# Shaping a minibinder to the helices of an MqsA antitoxin

A protein surface that mixes hydrophobic and charged side chains poses a chemical problem. A binder gains by covering the hydrophobic ones, but it pays for any charge that it buries without a partner. The target here, a type II toxin-antitoxin system MqsA family antitoxin from Piscirickettsia, presented such a surface, and the binder was a helical protein of 80 residues.

Target sequence: MTKKTQCPLCGEFEVLRQTKAVTHTFKGHKLEVMQPGEYCGACGESILSPADLKATAKEIEQWRSEISGRLTPQDVKRIRNGLKLNQKEAGAIFGGGPNAFSRYENGLARIPKAVEFLFKMLDQYPNETTVRAVSSVINLSCLAFQSKKIKQANR

Starting binder sequence: MDIYEEAIELFGKGIEELVKKSPEVDKLGEKLAKEMEKMFEKMTEDEDDDEEEIKEILAYAAMVQYAILLKEYEELKKKQ

Computed backbone of the complex, before any changes:
């Protein structure tokens, strides 16, 4: 049912949509993932769309974070849920906007170290009142930072 | 002094004042300081972090420590 299409690199009509095992290397470690994509049977090139890259991003980022000792996408989701925050709320409180935590949890962006530090502390002190207290301090600090930036810009 | 340095100084002073108010708050402050030092060392152990990133982490550490200690103090006051 699949139709072979033309390879943009070699010109042969040998491109098919399929899923292949692909090996990633990071800091001397190896991971094999099943990578959906378009592959040329003639020259061996892969043609990966944004959707293809998204399909494996979480698995790869989970692996890289474990090797680096950073919070994994699963850790970020677990801690956010334990704080009883949805992704939009977390983005408002901890920064990055309404889509930031979706990207962290899907492996499309790595959580900043400062936010990771807060998350690790809040994981140890997950009381809802503590989260509100930390959120209030963060908001006041952000307002002070914004005021200072406006004064510098007006000079 | 940049804004992160100002935050570290401000919240550091706030922490100093809070720990004076109660032995329970002082004990929690010491526990938090030890935990945060370990966490900071691990996060910066083998990273080539620049000065600004280090300041940001330290500023957020001071803010979260202050917030936790303030909450503990306020809860102790409610029990009296």
């Amino acid at each position: 049912m699949t139709k072979k299409t033309q390879c943009p690199l070699c010109g042969e009509f040998e491109v098919l949509r399929q899923t292949k095992a692909v090996t990633h290397t990071f800091k001397g470690h190896k991971l094999e993932v099943m990578q959906p994509g378009e592959y040329c049977g003639a020259c061996g090139e892969s043609i990966l769309s944004p959707a293809d890259l998204k399909a494996t991003a979480k698995e790869i980022e989970q692996w890289r974070s474990e090797i680096s000792g950073r919070l994994t996408p699963q850790d970020v989701k677990r801690i956010r849920n334990g704080l009883k925050l949805n992704q939009k709320e977390a983005g408002a409180i901890f920064g990055g906007g309404p889509n930031a935590f979706s990207r962290y949890e899907n492996g499309l962006a790595r959580i900043p170290k400062a936010v990771e530090f807060l998350f690790k502390m809040l994981d140890q002190y997950p009381n809802e009142t503590t989260v509100r207290a930390v959120s209030s301090v963060i908001n006041l600090s952000c307002l002070a930072f914004q005021s200072k930036k406006i004064k510098q810009a007006n000079r | 002094m940049d804004i992160y340095e100002e935050a570290i100084e401000l919240f550091g002073k706030g922490i100093e004042e809070l720990v004076k108010k109660s032995p329970e708050v002082d004990k929690l402050g010491e526990k938090l300081a030890k935990e945060m030092e370990k966490m900071f060392e691990k996060m910066t152990e083998d990273e080539d972090d620049d000065e600004e990133e280090i300041k940001e982490i330290l500023a957020y550490a001071a803010m979260v420590q202050y917030a936790i200690l303030l909450k503990e103090y306020e809860e102790l006051k409610k029990k009296q």

All structures and changes in binding described here were computed, and none was measured. Every swap was made in the binder, and each mutant was compared with the working design, the best sequence up to that point.

At the start, the binder's second and third helices covered the target's Phe117, Leu118 and Met121. An acidic binder loop met the target's Lys113, while the first helix reached its Phe145 and Lys148.

## 1. E56Y + Y60F

Predicted affinity was much lower, and the pair was discarded. In the third helix, Glu56 and Tyr60 had both rested against the target's Ala114, with Tyr60 also reaching Leu118. The mutant could not be placed reliably on the target, so either the new ring at 56 or the missing hydroxyl at 60 might have been responsible.

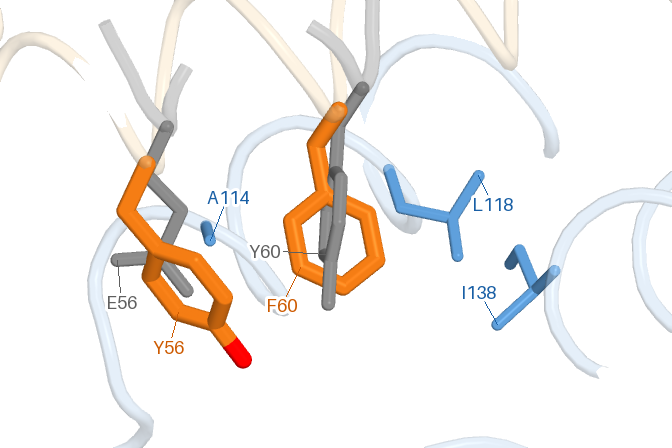
Y60F and E56Y near the target's Ala114, Leu118 and Ile138, with old side chains gray, new ones orange and target residues blue. Each close-up shows one of several predicted models, with close polar atoms joined by dashes; the text counts only contacts that most of the models share.

## 2. E53A + V64T

These swaps lowered predicted affinity and were dropped. Ala53 lacked the contact Glu53 had made with the target's Lys113. Thr64 kept the target's Leu118 and Met121 but lost Val134, and the binder's Tyr60 slipped off Leu118. A hydroxyl among hydrophobic neighbors was a plausible cost, though it was not tested alone.

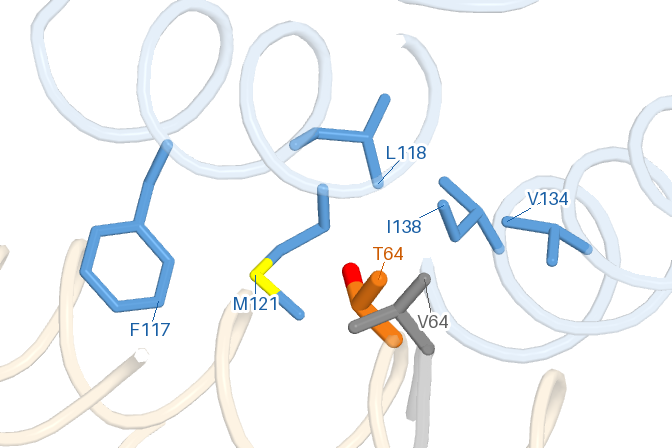
V64T among the target's Phe117, Leu118, Met121, Val134 and Ile138.

## 3. E53D + I57M + K71T

Predicted affinity hardly moved, so the working design stood. Asp53 no longer held the target's Lys113, while Met57 kept Lys113 and Ala114 but lost Phe117. Thr71 met the target's Thr129 and Thr130, as lysine had. The binder's Val64 also parted from the target's Val134, showing that some contacts could go with little net cost.

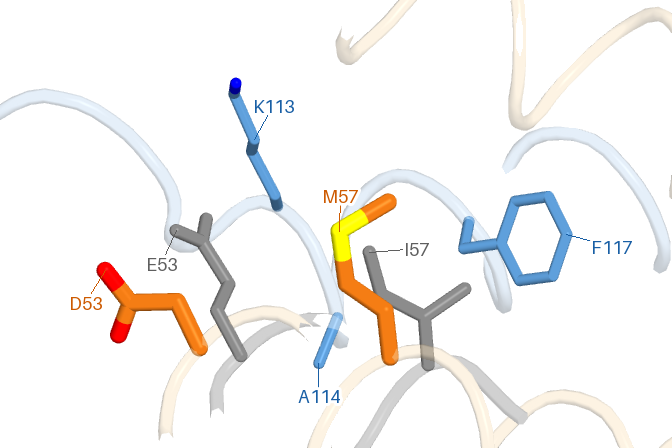
I57M and E53D beside the target's Lys113, Ala114 and Phe117.

## 4. M43E

This swap gave lower predicted affinity and was not kept. Met43, in the second helix, had lain against the target's Lys113, Glu116 and Phe117, with a backbone hydrogen bond to Lys113. The mutant had no dependable modelled position. A carboxylate probably fitted poorly between an aromatic ring and another acid.

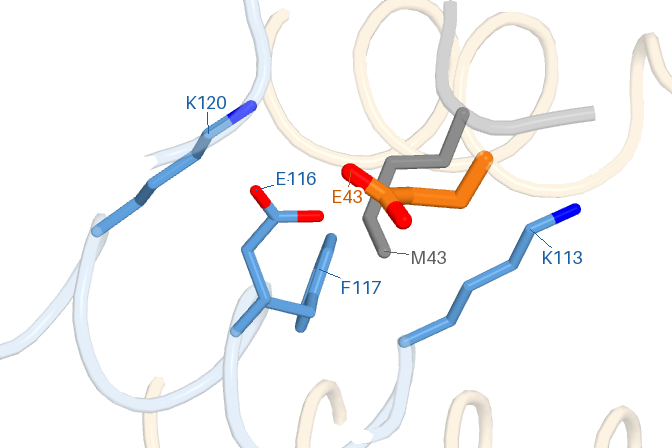
M43E with the target's Lys113, Glu116, Phe117 and Lys120.

## 5. L32A

Predicted affinity fell, and leucine stayed. Leu32, in the second helix, had leaned on the target's Tyr125, which alanine only grazed. The binder's Met39 gained the target's Gln124, while Val64 lost its partner Val134. A methyl group was probably too small to cover the tyrosine ring.

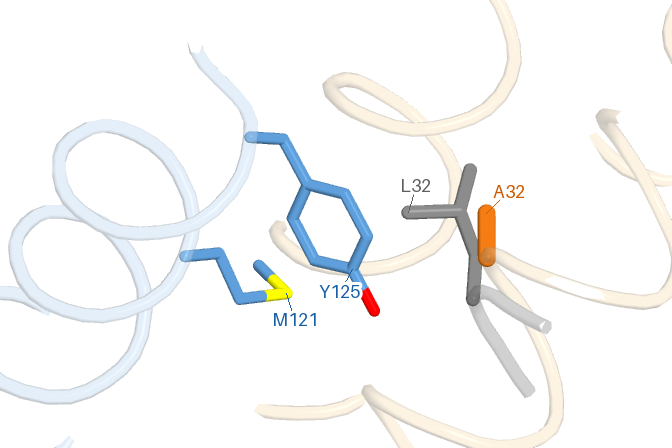
L32A near the target's Met121 and Tyr125.

## 6. F11M + M36L + D49S

The combination had lower predicted affinity and was set aside. Met11 met the target's Val137 more closely than Phe11 had, as did the binder's Tyr66, and Leu36 preserved contact with the target's Phe117 and Met121. In the loop, Ser49 replaced a salt bridge to the target's Lys113 with a hydrogen bond. Losing that charge pair may have mattered, but the other swaps could not be excluded.

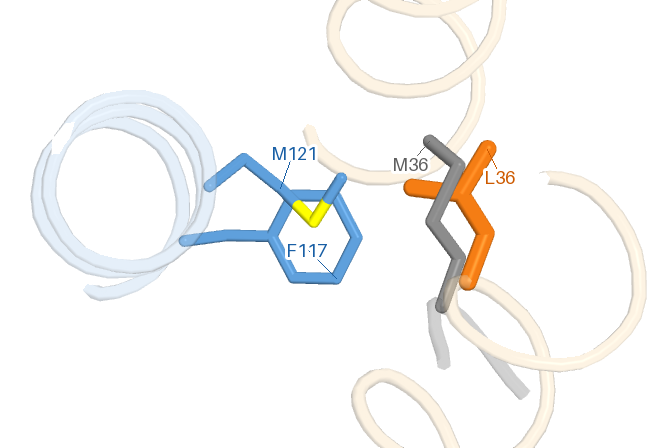
M36L against the target's Phe117 and Met121.

## 7. L32F

Predicted affinity was lower with phenylalanine, so Leu32 remained. The ring kept the target's Tyr125 and added Met121, while the binder's Val64 again lost the target's Val134. The contacts did not clearly explain the result. Together with L32A, it suggested that leucine's size and shape suited this spot.

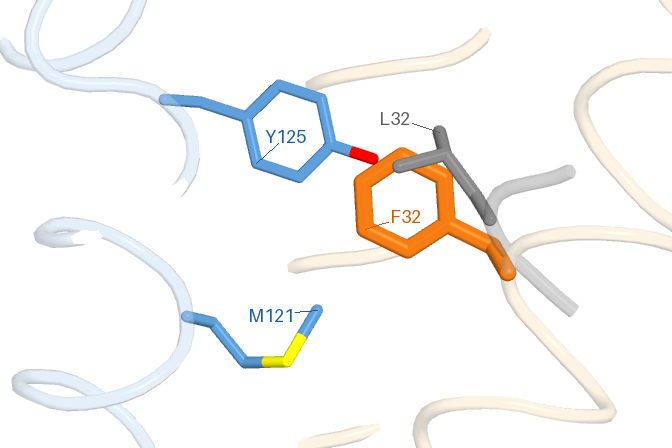
L32F beside the target's Met121 and Tyr125.

## 8. M39I

Predicted affinity rose, and this mutant became the working design. Ile39, in the second helix, touched the target's Phe117, Lys120 and Met121, just as methionine had. With the partners unchanged, one possible explanation was that the stiffer, branched side chain gave up less freedom on binding.

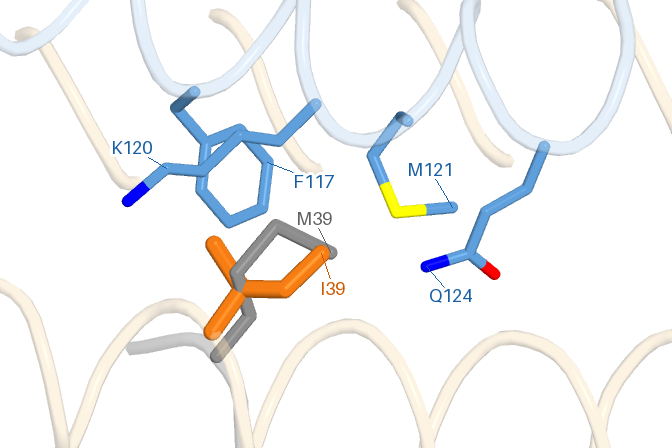
M39I with the target's Phe117, Lys120, Met121 and Gln124.

## 9. A7E

The swap left predicted affinity essentially unchanged and was not adopted. Glu7, in the first helix, retained alanine's contact with the target's Phe145 and added a hydrogen bond to Ser141. That bond may only have repaid the cost of drawing a carboxylate out of water.

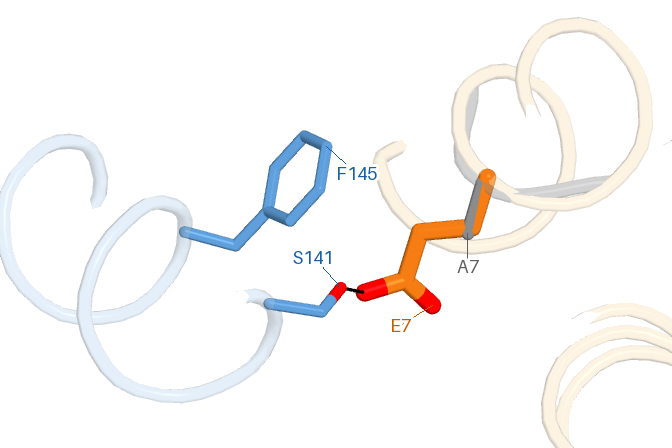
A7E near the target's Ser141 and Phe145.

## 10. E35A + E53K + E56Y

Predicted affinity dropped sharply, and all three swaps were discarded. The binder's Glu35 had hydrogen-bonded to the target's Tyr125, and Glu53 and Glu56 had originally touched its Lys113 and Ala114, respectively. No trustworthy complex emerged. Lys53 might have repelled the target's lysine, and Tyr56 had also appeared in mutant 1, but neither was isolated.

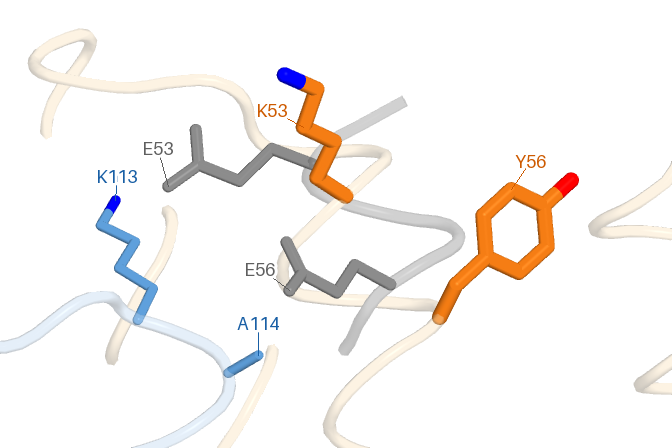
E56Y and E53K, laid onto the earlier design's pose, near the target's Lys113 and Ala114.

## 11. L32Q + A61I + K71Q

This mutant's predicted affinity was far lower, leaving the working design intact. The binder's Leu32 had covered the target's Tyr125, Ala61 had faced Phe117, and Lys71 had touched Thr129 and Ala133 while hydrogen-bonding to Thr130. The mutant's placement was uncertain. Isoleucine may have crowded the target's Phe117, or a polar group at 32 may have suited the tyrosine poorly.

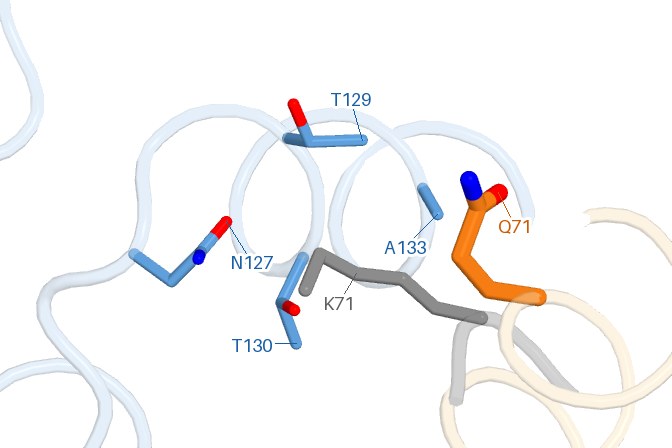
K71Q near the target's Asn127, Thr129, Thr130 and Ala133.

## 12. E56Q + K71N

Predicted affinity was higher, and both swaps entered the working design. Gln56 stayed against the target's Ala114. Asn71 kept the target's Thr129 and the hydrogen bond to Thr130 but lost Ala133, and the binder's Ile68 left Thr130. Both swaps replaced a charge with a neutral amide, which may have been easier to bury, though their contributions could not be separated.

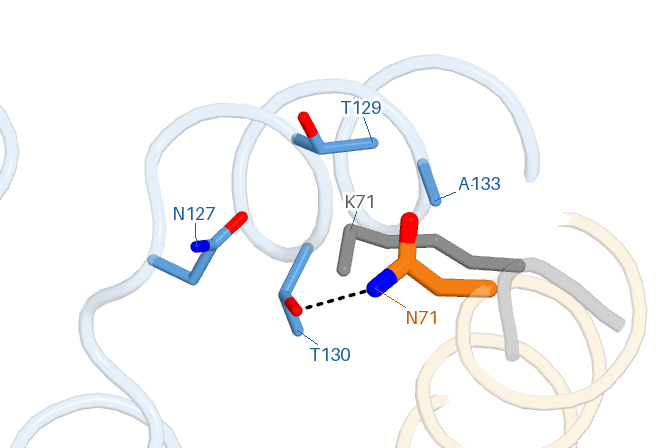
K71N beside the target's Asn127, Thr129, Thr130 and Ala133.

## 13. M36R + F40I + E75M

Lower predicted affinity ruled out this set. Arg36 kept the target's Phe117 but lost Met121, Ile40 made firmer contact with Phe117, and Met75 lost a faint contact with Thr129. The binder's Val64 regained the target's Val134, while Met63 left Val137. Putting arginine's charge on the hydrophobic face was one possible cause.

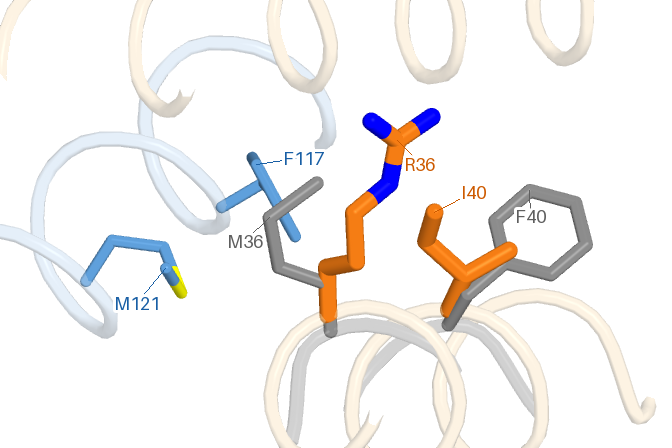
M36R and F40I near the target's Phe117 and Met121.

## 14. M43L

Leucine raised predicted affinity and was carried forward. It retained the backbone hydrogen bond to the target's Lys113 and lay against Glu116 and Phe117, although it no longer nestled against Lys113. Set beside M43E, this suggested that position 43 favored a compact hydrophobic side chain.

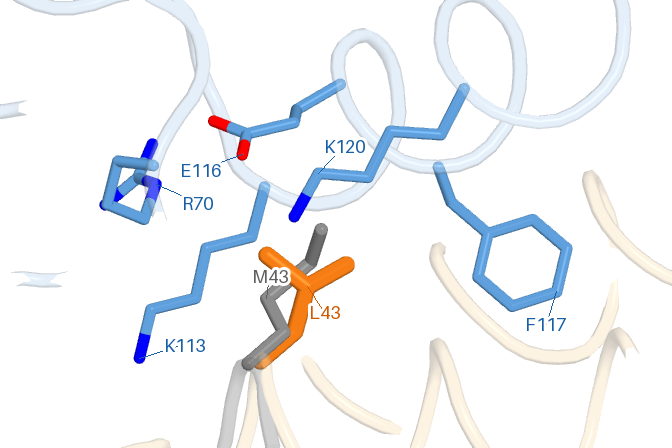
M43L among the target's Arg70, Lys113, Glu116, Phe117 and Lys120.

## 15. K42E

Predicted affinity was about the same, and lysine was retained. Lys42, in the second helix, had only brushed the target's Ser68 and Gly69, and Glu42 only brushed Lys120. The position was probably too peripheral for a charge reversal to matter.

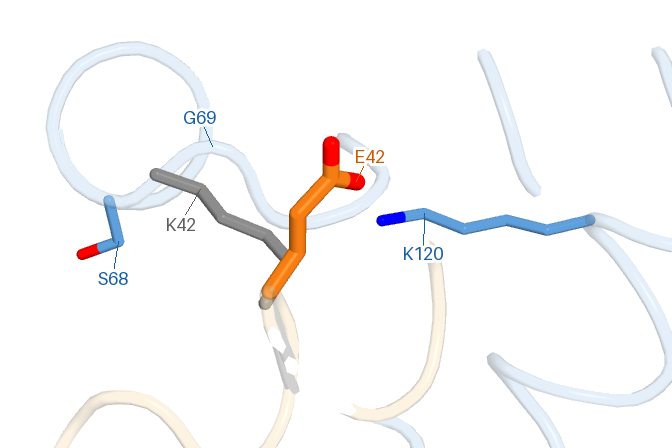
K42E near the target's Ser68, Gly69 and Lys120.

## 16. K31M

No appreciable change in predicted affinity followed, so the swap was left out. Lys31 had skimmed the target's Tyr125, whereas Met31 found no stable partner. The binder's Glu35 moved its hydrogen bond from the target's Tyr125 to Gln124, apparently an even exchange.

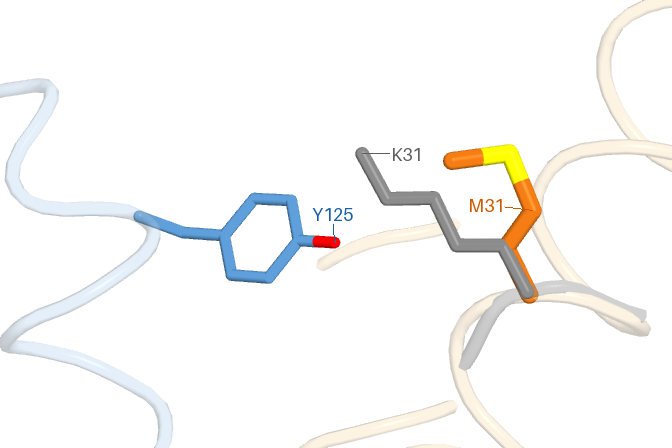
K31M near the target's Tyr125.

## 17. F11L + F40R + L43D

Predicted affinity was much lower, and the working design was kept. Leu11 lost the target's Val137 and Ser141, while Arg40 settled against Phe117. Asp43 formed a salt bridge with the target's Lys113 but gave up the backbone hydrogen bond and the contacts with Glu116 and Phe117. As with M43E, an acid here probably served worse than a hydrophobic group, though the accompanying swaps could have added to the loss.

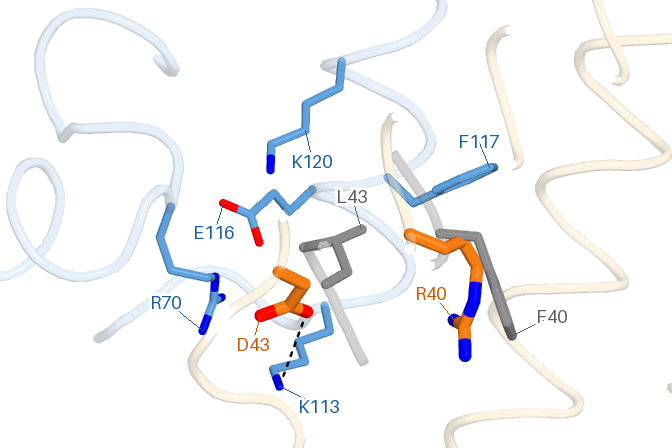
L43D and F40R with the target's Arg70, Lys113, Glu116, Phe117 and Lys120.

## 18. A7L + M36S + M63V

Together these gave higher predicted affinity and became the working design. Leu7 left the target's Phe145 and only grazed Val137 and Ser141. Ser36 kept the target's Phe117 but lost Met121, and Val63 traded Ile138, Ser141 and Phe145 for Val137.

Elsewhere, the binder's Leu43, Tyr60 and Val64 gained the target's Lys113, Ile138 and Phe117, respectively, while Ala67 lost its contact with Val134 and Asn71 its hydrogen bond to Thr130. Smaller side chains at 36 and 63 may have let the helices seat differently, but no single swap could be credited.

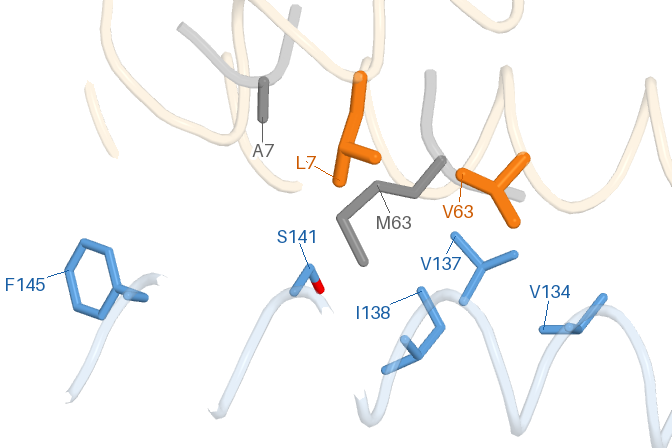
M63V and A7L near the target's Val134, Val137, Ile138, Ser141 and Phe145.

## 19. L7F + E45K

Predicted affinity stayed level, and neither swap was kept. Phe7 made fuller contact with the target's Val137 and Ser141, while Lys45 lost a marginal contact with Ser68. The binder's Asp46 and Asp48 lost their salt bridges to the target's Lys27 and Lys113, respectively. Better hydrophobic contact may have been offset by weaker charge pairing.

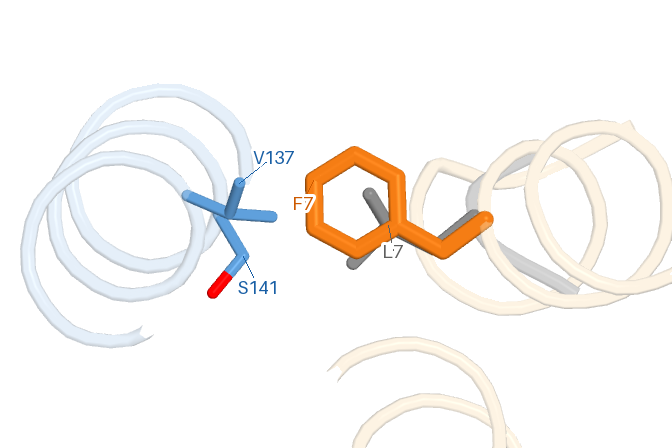
L7F beside the target's Val137 and Ser141.

## The final design and what the target favors

The best design overall was mutant 18, carrying A7L + M36S + M39I + M43L + E56Q + M63V + K71N. Its predicted affinity was far higher than that of the start, and its interface was modelled with confidence.

Final binder sequence: MDIYEELIELFGKGIEELVKKSPEVDKLGEKLAKESEKIFEKLTEDEDDDEEEIKQILAYAAVVQYAILLNEYEELKKKQ

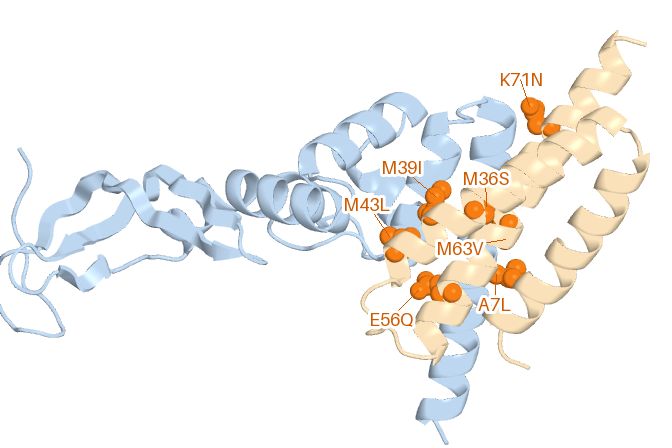
The final complex, with the target pale blue, the binder pale orange and side chains that differ from the start as orange spheres.

The predictions favored close hydrophobic cover of the target's Phe117, Leu118 and Met121. The binder's Ile39 and Leu43 had the clearest support, since each raised predicted affinity alone. Ile57, Tyr60, the small Ala61 and Val64 completed that core. Toward the edges, the binder's Leu32 suited the target's Tyr125 better than a smaller or larger residue, and Phe11 and Val63 covered the target's Val137.

Around the core, the favored design used the loop acids Asp48 and Asp49 against the target's Lys113, and Asp46 against its Lys27. Neutral amides at binder positions 56 and 71, and small residues at 36 and 63, were favored only as parts of combinations.

The predictions argued most directly against an acid at binder position 43 and against alanine or phenylalanine at 32. More tentatively, they argued against tyrosine at 56, bulk at 61, a hydroxyl at 64 and arginine at 36 or 40. Extra contacts alone were a poor guide, and the predictions favored well-fitted hydrophobic side chains at the center with charges paired at the rim.